Client: A phenylalanine on a helix stands out at this site on the SCP2 domain of Bacillus subtilis YusD. I have a nanobody design against it.

Target: NASTLLITFQGEAEALTVSINEQGEMKKVSPPQTSNLTFYGNQTEIIDLLHGDISLQHLIQSGSLKVKGSFRALLKLEAIL

Starting nanobody: EVQLVESGGGLVQAGGSLRLFCAASGFTSDDYTAAWLRQAPGKRREWVATIAEDGRTYYADSVKDRFTISRDNAKNTVSLQMNSLKPEDTAIYFCARDKEIVIGGSDDEYDYWGQGTQVTVSS

Folding the sequences together gives this model.
């Protein structure tokens, strides 16, 4: 569990929190009080990201996703996805 | 005690350049994220650029390839080089810092703020 990331994807109406291990396996979890990272964006873009239809780097660079959280967690996530 | 002070603002013709500086005092560590945001008259403050603690940079689309954010940890300063300025770049520019990485954030997502410096770009 030390290598597991807690990531929240916050859309307009709904939030989704997942745990992601080093192999990229995701499990939906109850939202914790604090995630390692939170991404804010619209629901369609979050779904596209989770399906692998668009890259995280593209969404961040285009300004479509806001990001807040641990910088080390962001680096780890980039290495997994 | 902890303070951010912007400088370098002014009036410039369209197509010109300015360099903004953000001097920090009361901070003793390099493990921070710094950002520039701007607020044009009658508009919400908008994110311009972020520089992470390891030097990675991120830019809003509207300024990409024209603005460059940089940091000098020895002098505890962050700067914004602004080239090819346009009238729509007219705004008060604020530097901000946070312990966490913040990309594309707004007012409530940064712990420390400067007072702002005015940049006016005339046609």
């Amino acid at each position: 569990n030390a290598s597991t990331l807690l990531i929240t994807f916050q859309g307009e109406a709904e939030a989704l929190t997942v745990s992601i291990n080093e192999q990229g396996e995701m499990k939906k979890v109850s939202p914790p009080q604090t995630s390692n990272l939170t991404f804010y964006g619209n629901q369609t873009e979050i779904i596209d990201l989770l399906h692998g239809d668009i890259s995280l780097q593209h969404l961040i660079q285009s300004g479509s996703l806001k990001v807040k959280g641990s910088f080390r967690a962001l680096l780890k996530l980039e290495a997994i996805l | 005690e902890v303070q951010l002070v912007e400088s370098g603002g002014g009036l410039v013709q369209a197509g010109g350049s300015l360099r903004l500086f953000c001097a920090a005092s009361g901070f003793t560590s390099d493990d921070y994220t710094a950002a520039w945001l701007r607020q044009a008259p009658g508009k919400r403050r908008e994110w311009v650029a972020t520089i992470a603690e390891d030097g990675r940079t991120y830019y809003a689309d509207s300024v990409k390839d024209r603005f460059t954010i940089s940091r000098d940890n020895a002098k505890n300063t962050v700067s914004l080089q602004m080239n090819s300025l346009k009238p729509e770049d007219t705004a008060i520019y604020f530097c901000a810092r946070d312990k966490e990485i913040v990309i594309g954030g707004s007012d409530d997502e940064y712990d420390y703020w400067g007072q702002g410096t005015q940049v006016t770009v005339s046609s």

Consultant: Every structure and binding effect I describe is a computed prediction, not a measurement.

Client: Take A52->S. The nanobody's A52, in CDR2, rests on that phenylalanine, target F71.

Consultant: Predicted binding is essentially unchanged, so the starting sequence remains the working design. Serine also touches F71, with no apparent advantage from its hydroxyl.

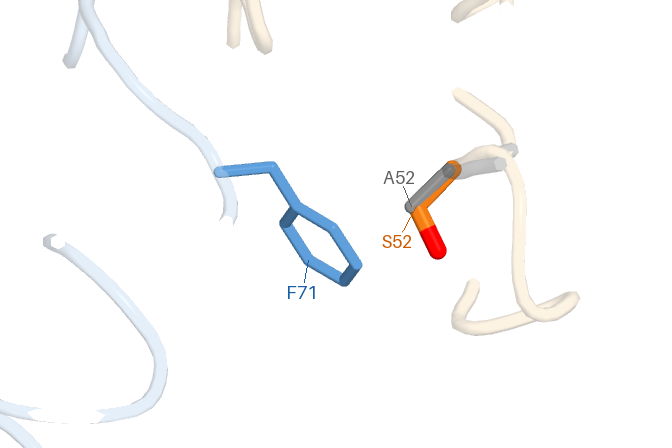
A52->S beside target F71, with the old side chain gray, the new one orange and target residues blue. These views use one predicted model apiece and draw its polar contacts as dashes; the text follows the consensus of the predictions, so the two can differ.

Client: What about D54->E/R56->Y/E109->D? D54 touches target F71, while R56 touches target L75 and pairs with E78. In CDR3, E109 pairs with target K66 and meets K68.

Consultant: This mutant is predicted to bind better and becomes the working design. Y56 lies against target F71 and L75, E54 has no steady partner, and D109 keeps the K66 salt bridge and backbone hydrogen bond to K68. An aromatic ring plausibly suits that hydrophobic patch, but the edits share the credit.

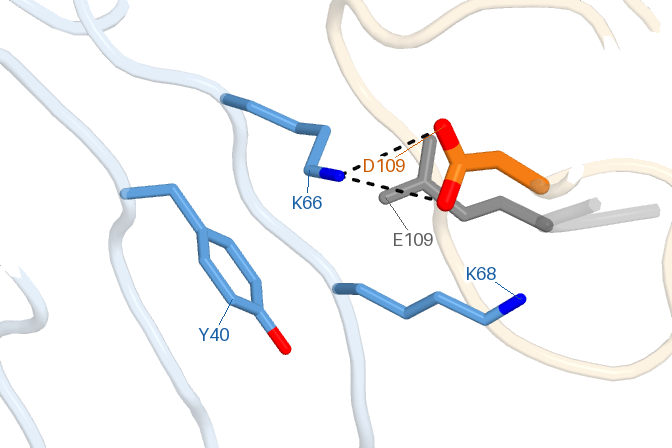
E109->D with target Y40, K66 and K68.

Client: And V102->I/G104->N? V102 leans on target K68, and G104 only grazes K66.

Consultant: The pair is expected to enhance affinity, and both carry forward. I102 stays against K68. N104 hydrogen bonds to the backbone of target I60 and L65 and nestles against G63, L65 and K66. Its amide probably supplies bonds that glycine cannot, though isoleucine may contribute too.

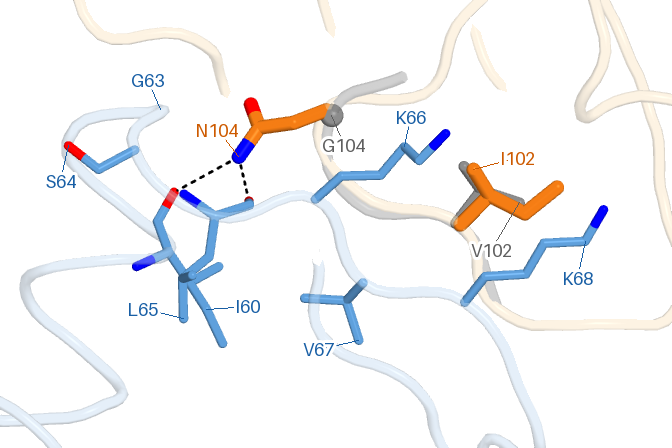
V102->I/G104->N with target I60, G63, S64, L65, K66, V67 and K68.

Client: Consider E53->R/S106->W. Here E53 touches target F71 and pairs with R72, while S106 brushes target K66.

Consultant: Predicted binding is reduced, so neither is kept. W106 settles against K66, but R53 has no stable contact. Placing a positive charge near target R72 may cost more than tryptophan adds.

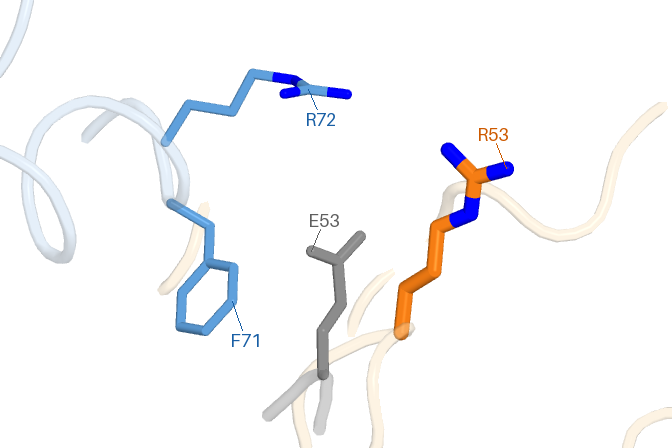
E53->R with target F71 and R72.

Client: How does A52->S/E53->S/T57->A fare? A52 and E53 meet target F71, E53 also pairs with R72, and T57 has no steady partner.

Consultant: It is predicted to bind worse and is set aside. S52 retains F71, but S53 loses both partners, and N104's hydrogen bonding moves from target I60 and L65 to G63. Losing the glutamate is a possible cause, though it is not isolated.

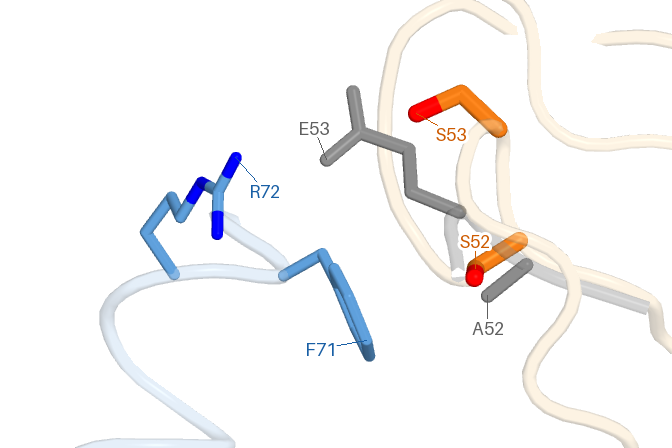
A52->S/E53->S with target F71 and R72.

Client: What of E54->A alone? In the working design, E54 now forms a salt bridge with target R72.

Consultant: That edit is predicted to impair binding, so E54 stays. Alanine makes no lasting contact, suggesting that the acid is useful near R72. N104 also changes hydrogen bond partners, which complicates that reading.

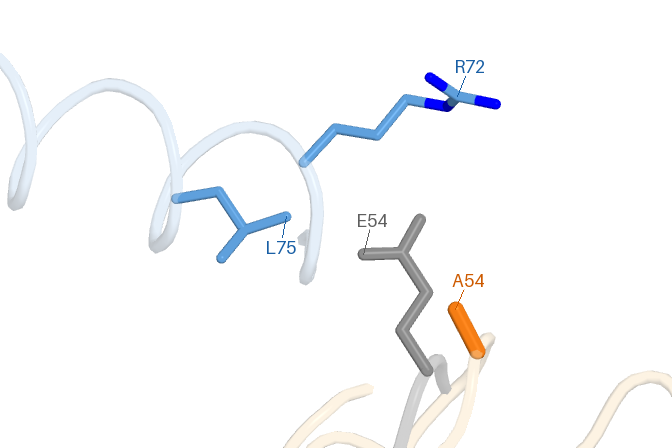
E54->A with target R72 and L75.

Client: Next is N104->Y/D109->F. N104 bonds to the target backbone at I60 and L65, and D109 pairs with target K66 and K68.

Consultant: Predicted binding is greatly reduced, and the working design stands. The mutant cannot be placed reliably, so its contacts are unknown. Bulky rings may fit poorly where an amide and an acid meet polar partners.

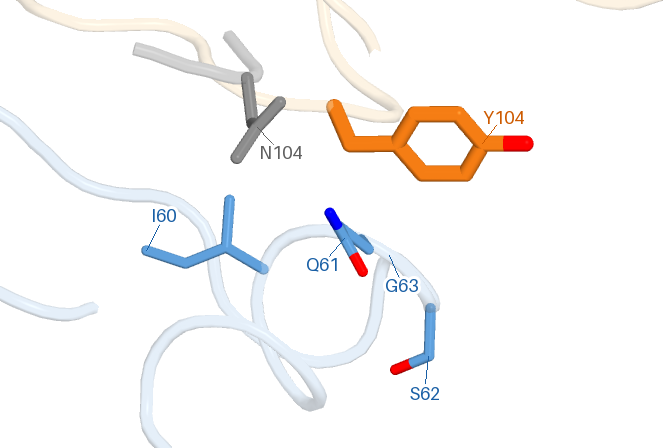
N104->Y near target I60, Q61, S62 and G63, with the old binder overlaid on the new pose.

Client: And I101->F/G105->V/D108->E? I101 touches target F71 and L74 and bonds backbone to backbone with G69. G105 skims target K66, and D108 has no regular contact.

Consultant: This mutant is predicted to bind far worse and is dropped. F101 keeps those partners and adds target V67, while V105 meets K66. However, the nanobody's I103 loses its packing against V67, E53 leaves F71, and E54 leaves R72. The larger ring may crowd its neighbours, or the loop may need glycine's flexibility.

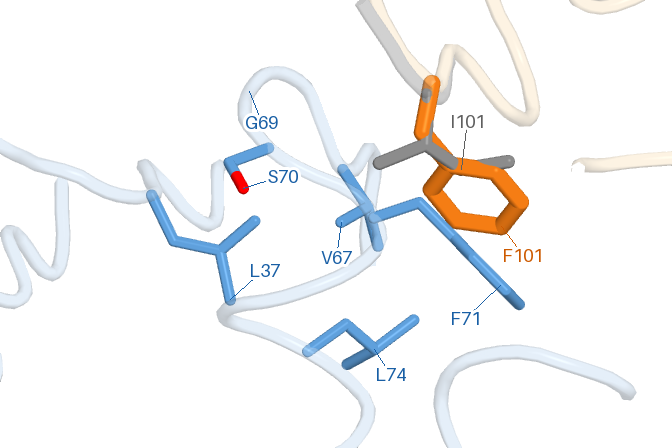
I101->F with target L37, V67, G69, S70, F71 and L74.

Client: What happens with I102->D? I102 lies along target K68.

Consultant: It is expected to reduce affinity sharply, so isoleucine stays. No dependable pose emerges. An acid beside lysine sounds attractive, but this position probably needs to cover the lysine's hydrocarbon stem, which short, charged aspartate does poorly.

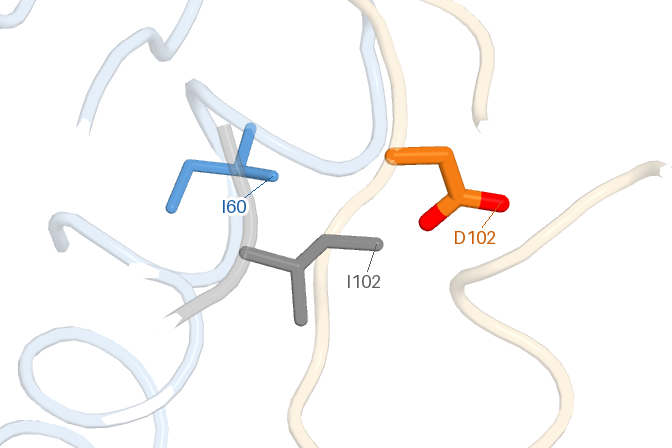
I102->D near target I60, with the old binder overlaid on the new pose.

Client: How about Y59->S? Y59 makes only glancing contact with target Q61.

Consultant: Predicted binding is slightly improved, and S59 joins the working design. It forms a backbone hydrogen bond to Q61. Perhaps the smaller side chain lets the main chain settle closer.

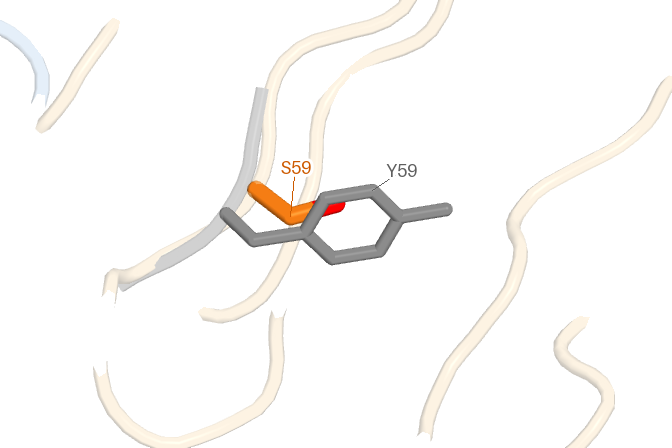
Y59->S, with no target residue near enough to be drawn.

Client: What does A52->S do in this background? A52 still sits against target F71.

Consultant: Here it is predicted to impair binding, so alanine remains. S52 touches F71, but E100 and I102 lose their packing against target K68, as does D109 against K66. Serine seems at best neutral here, and its local contact does not explain why the backgrounds differ.

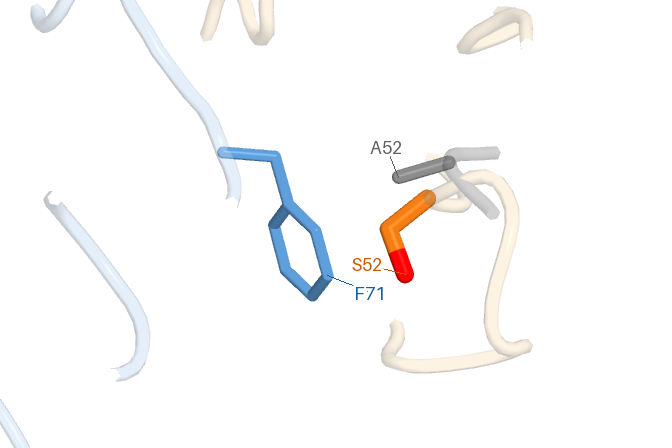
A52->S with target F71.

Client: And I102->Q, replacing the isoleucine against target K68?

Consultant: The mutant is predicted to bind much worse and is not kept. Glutamine still touches K68, while the salt bridge to target K66 passes from the nanobody's D109 to D107. Together with the aspartate result, this suggests that position 102 needs a branched hydrophobic side chain, perhaps also to keep the backbone extended.

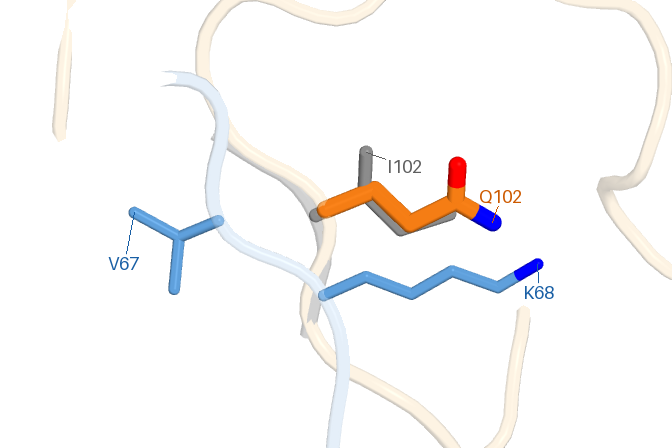
I102->Q with target V67 and K68.

Client: Consider A52->M/I101->M. Both original residues touch target F71, and I101 also meets L74 and bonds to G69.

Consultant: Together they are expected to reduce affinity, so neither carries forward. The methionines preserve those contacts, but E53 comes off target F71 and Y56 off L75. Longer side chains may disturb the fit around F71, and either could be responsible.

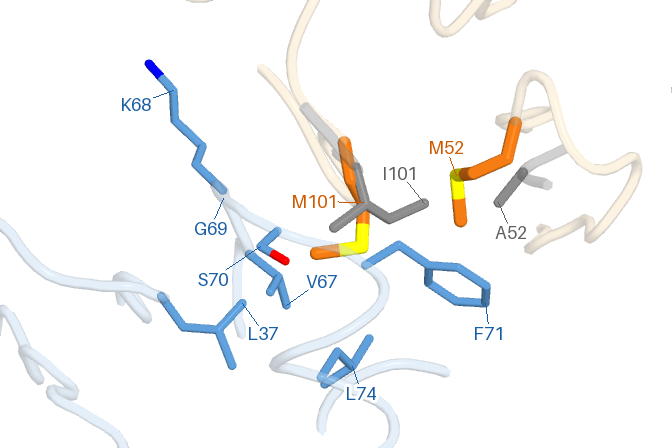
A52->M/I101->M with target L37, V67, K68, G69, S70, F71 and L74.

Client: What about E100->Q? E100 rests against target K68 and G69.

Consultant: Predicted binding is about the same, and the working design keeps E100. Glutamine touches the same residues, so the charge appears dispensable.

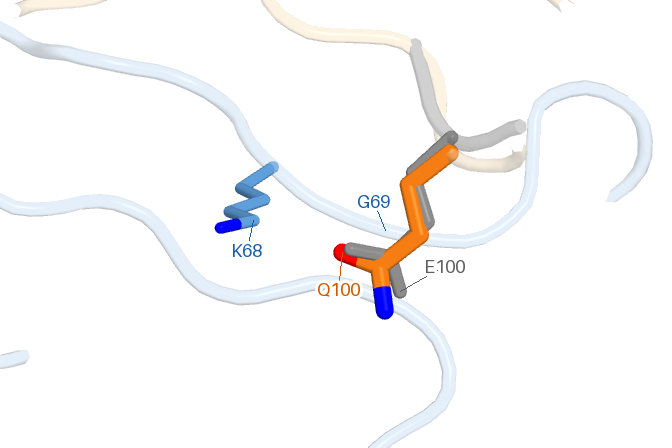
E100->Q with target K68 and G69.

Client: And E53->Y/T57->A/N104->G? E53 touches target F71, T57 has no steady partner, and N104 bonds to the backbone of target I60 and L65.

Consultant: This combination is predicted to impair binding severely and is discarded. The nanobody shifts, Y53 and A57 hold no contact, and G104 only grazes target L65 and K66. I101 loses its G69 hydrogen bond and F71 contact. Removing the asparagine may release an anchor, though the other edits could matter too.

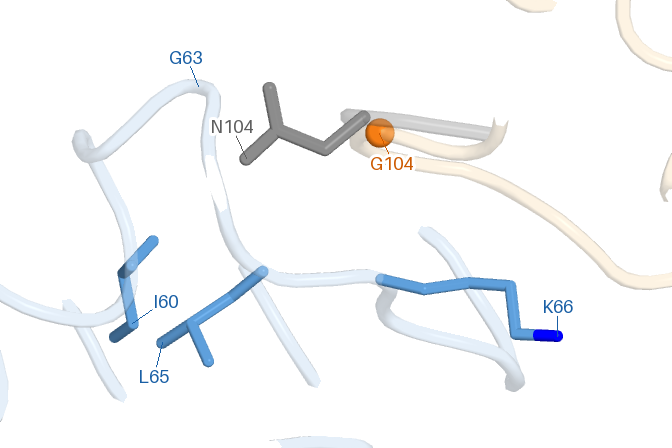
N104->G with target I60, G63, L65 and K66.

Client: Which design comes out best overall?

Consultant: The one carrying D54->E/R56->Y/Y59->S/V102->I/G104->N/E109->D. It is predicted to bind far better than the start, with a confidently modelled interface.

Final nanobody: EVQLVESGGGLVQAGGSLRLFCAASGFTSDDYTAAWLRQAPGKRREWVATIAEEGYTYSADSVKDRFTISRDNAKNTVSLQMNSLKPEDTAIYFCARDKEIIINGSDDDYDYWGQGTQVTVSS

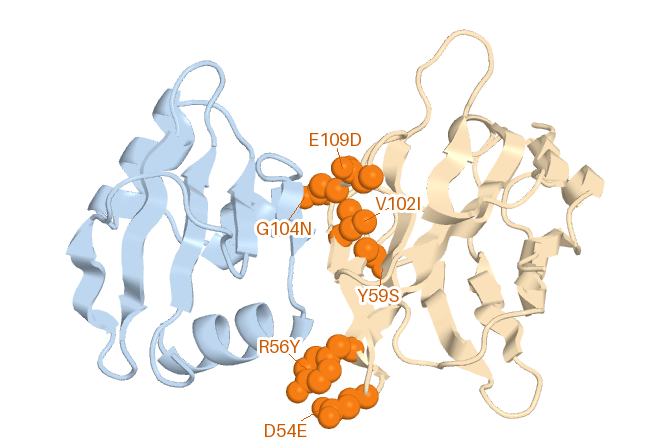
The final complex, with the target pale blue, the nanobody pale orange and side chains that differ from the start as orange spheres.

Client: So what does this target want from a binder?

Consultant: The predictions favor a CDR3 that runs along the target's strand, with I101 and I103 bonding backbone to backbone with target G69 and V67. Their side chains cover hydrophobic surface, while a branched hydrophobic residue at 102 lies against target K68. They also favor an amide at 104 for the target backbone at I60 and L65, and an acid at 109 for target K66 and K68, though that evidence comes from combined edits.

In CDR2, they favor small A52, E53 and aromatic Y56 around target F71, glutamate over alanine at 54 and, slightly, serine at 59. They argue most directly against polar replacements at 102. Mutants with bulkier residues at 52, 101, 104 or 109 are also predicted to bind worse, even where new contacts appear.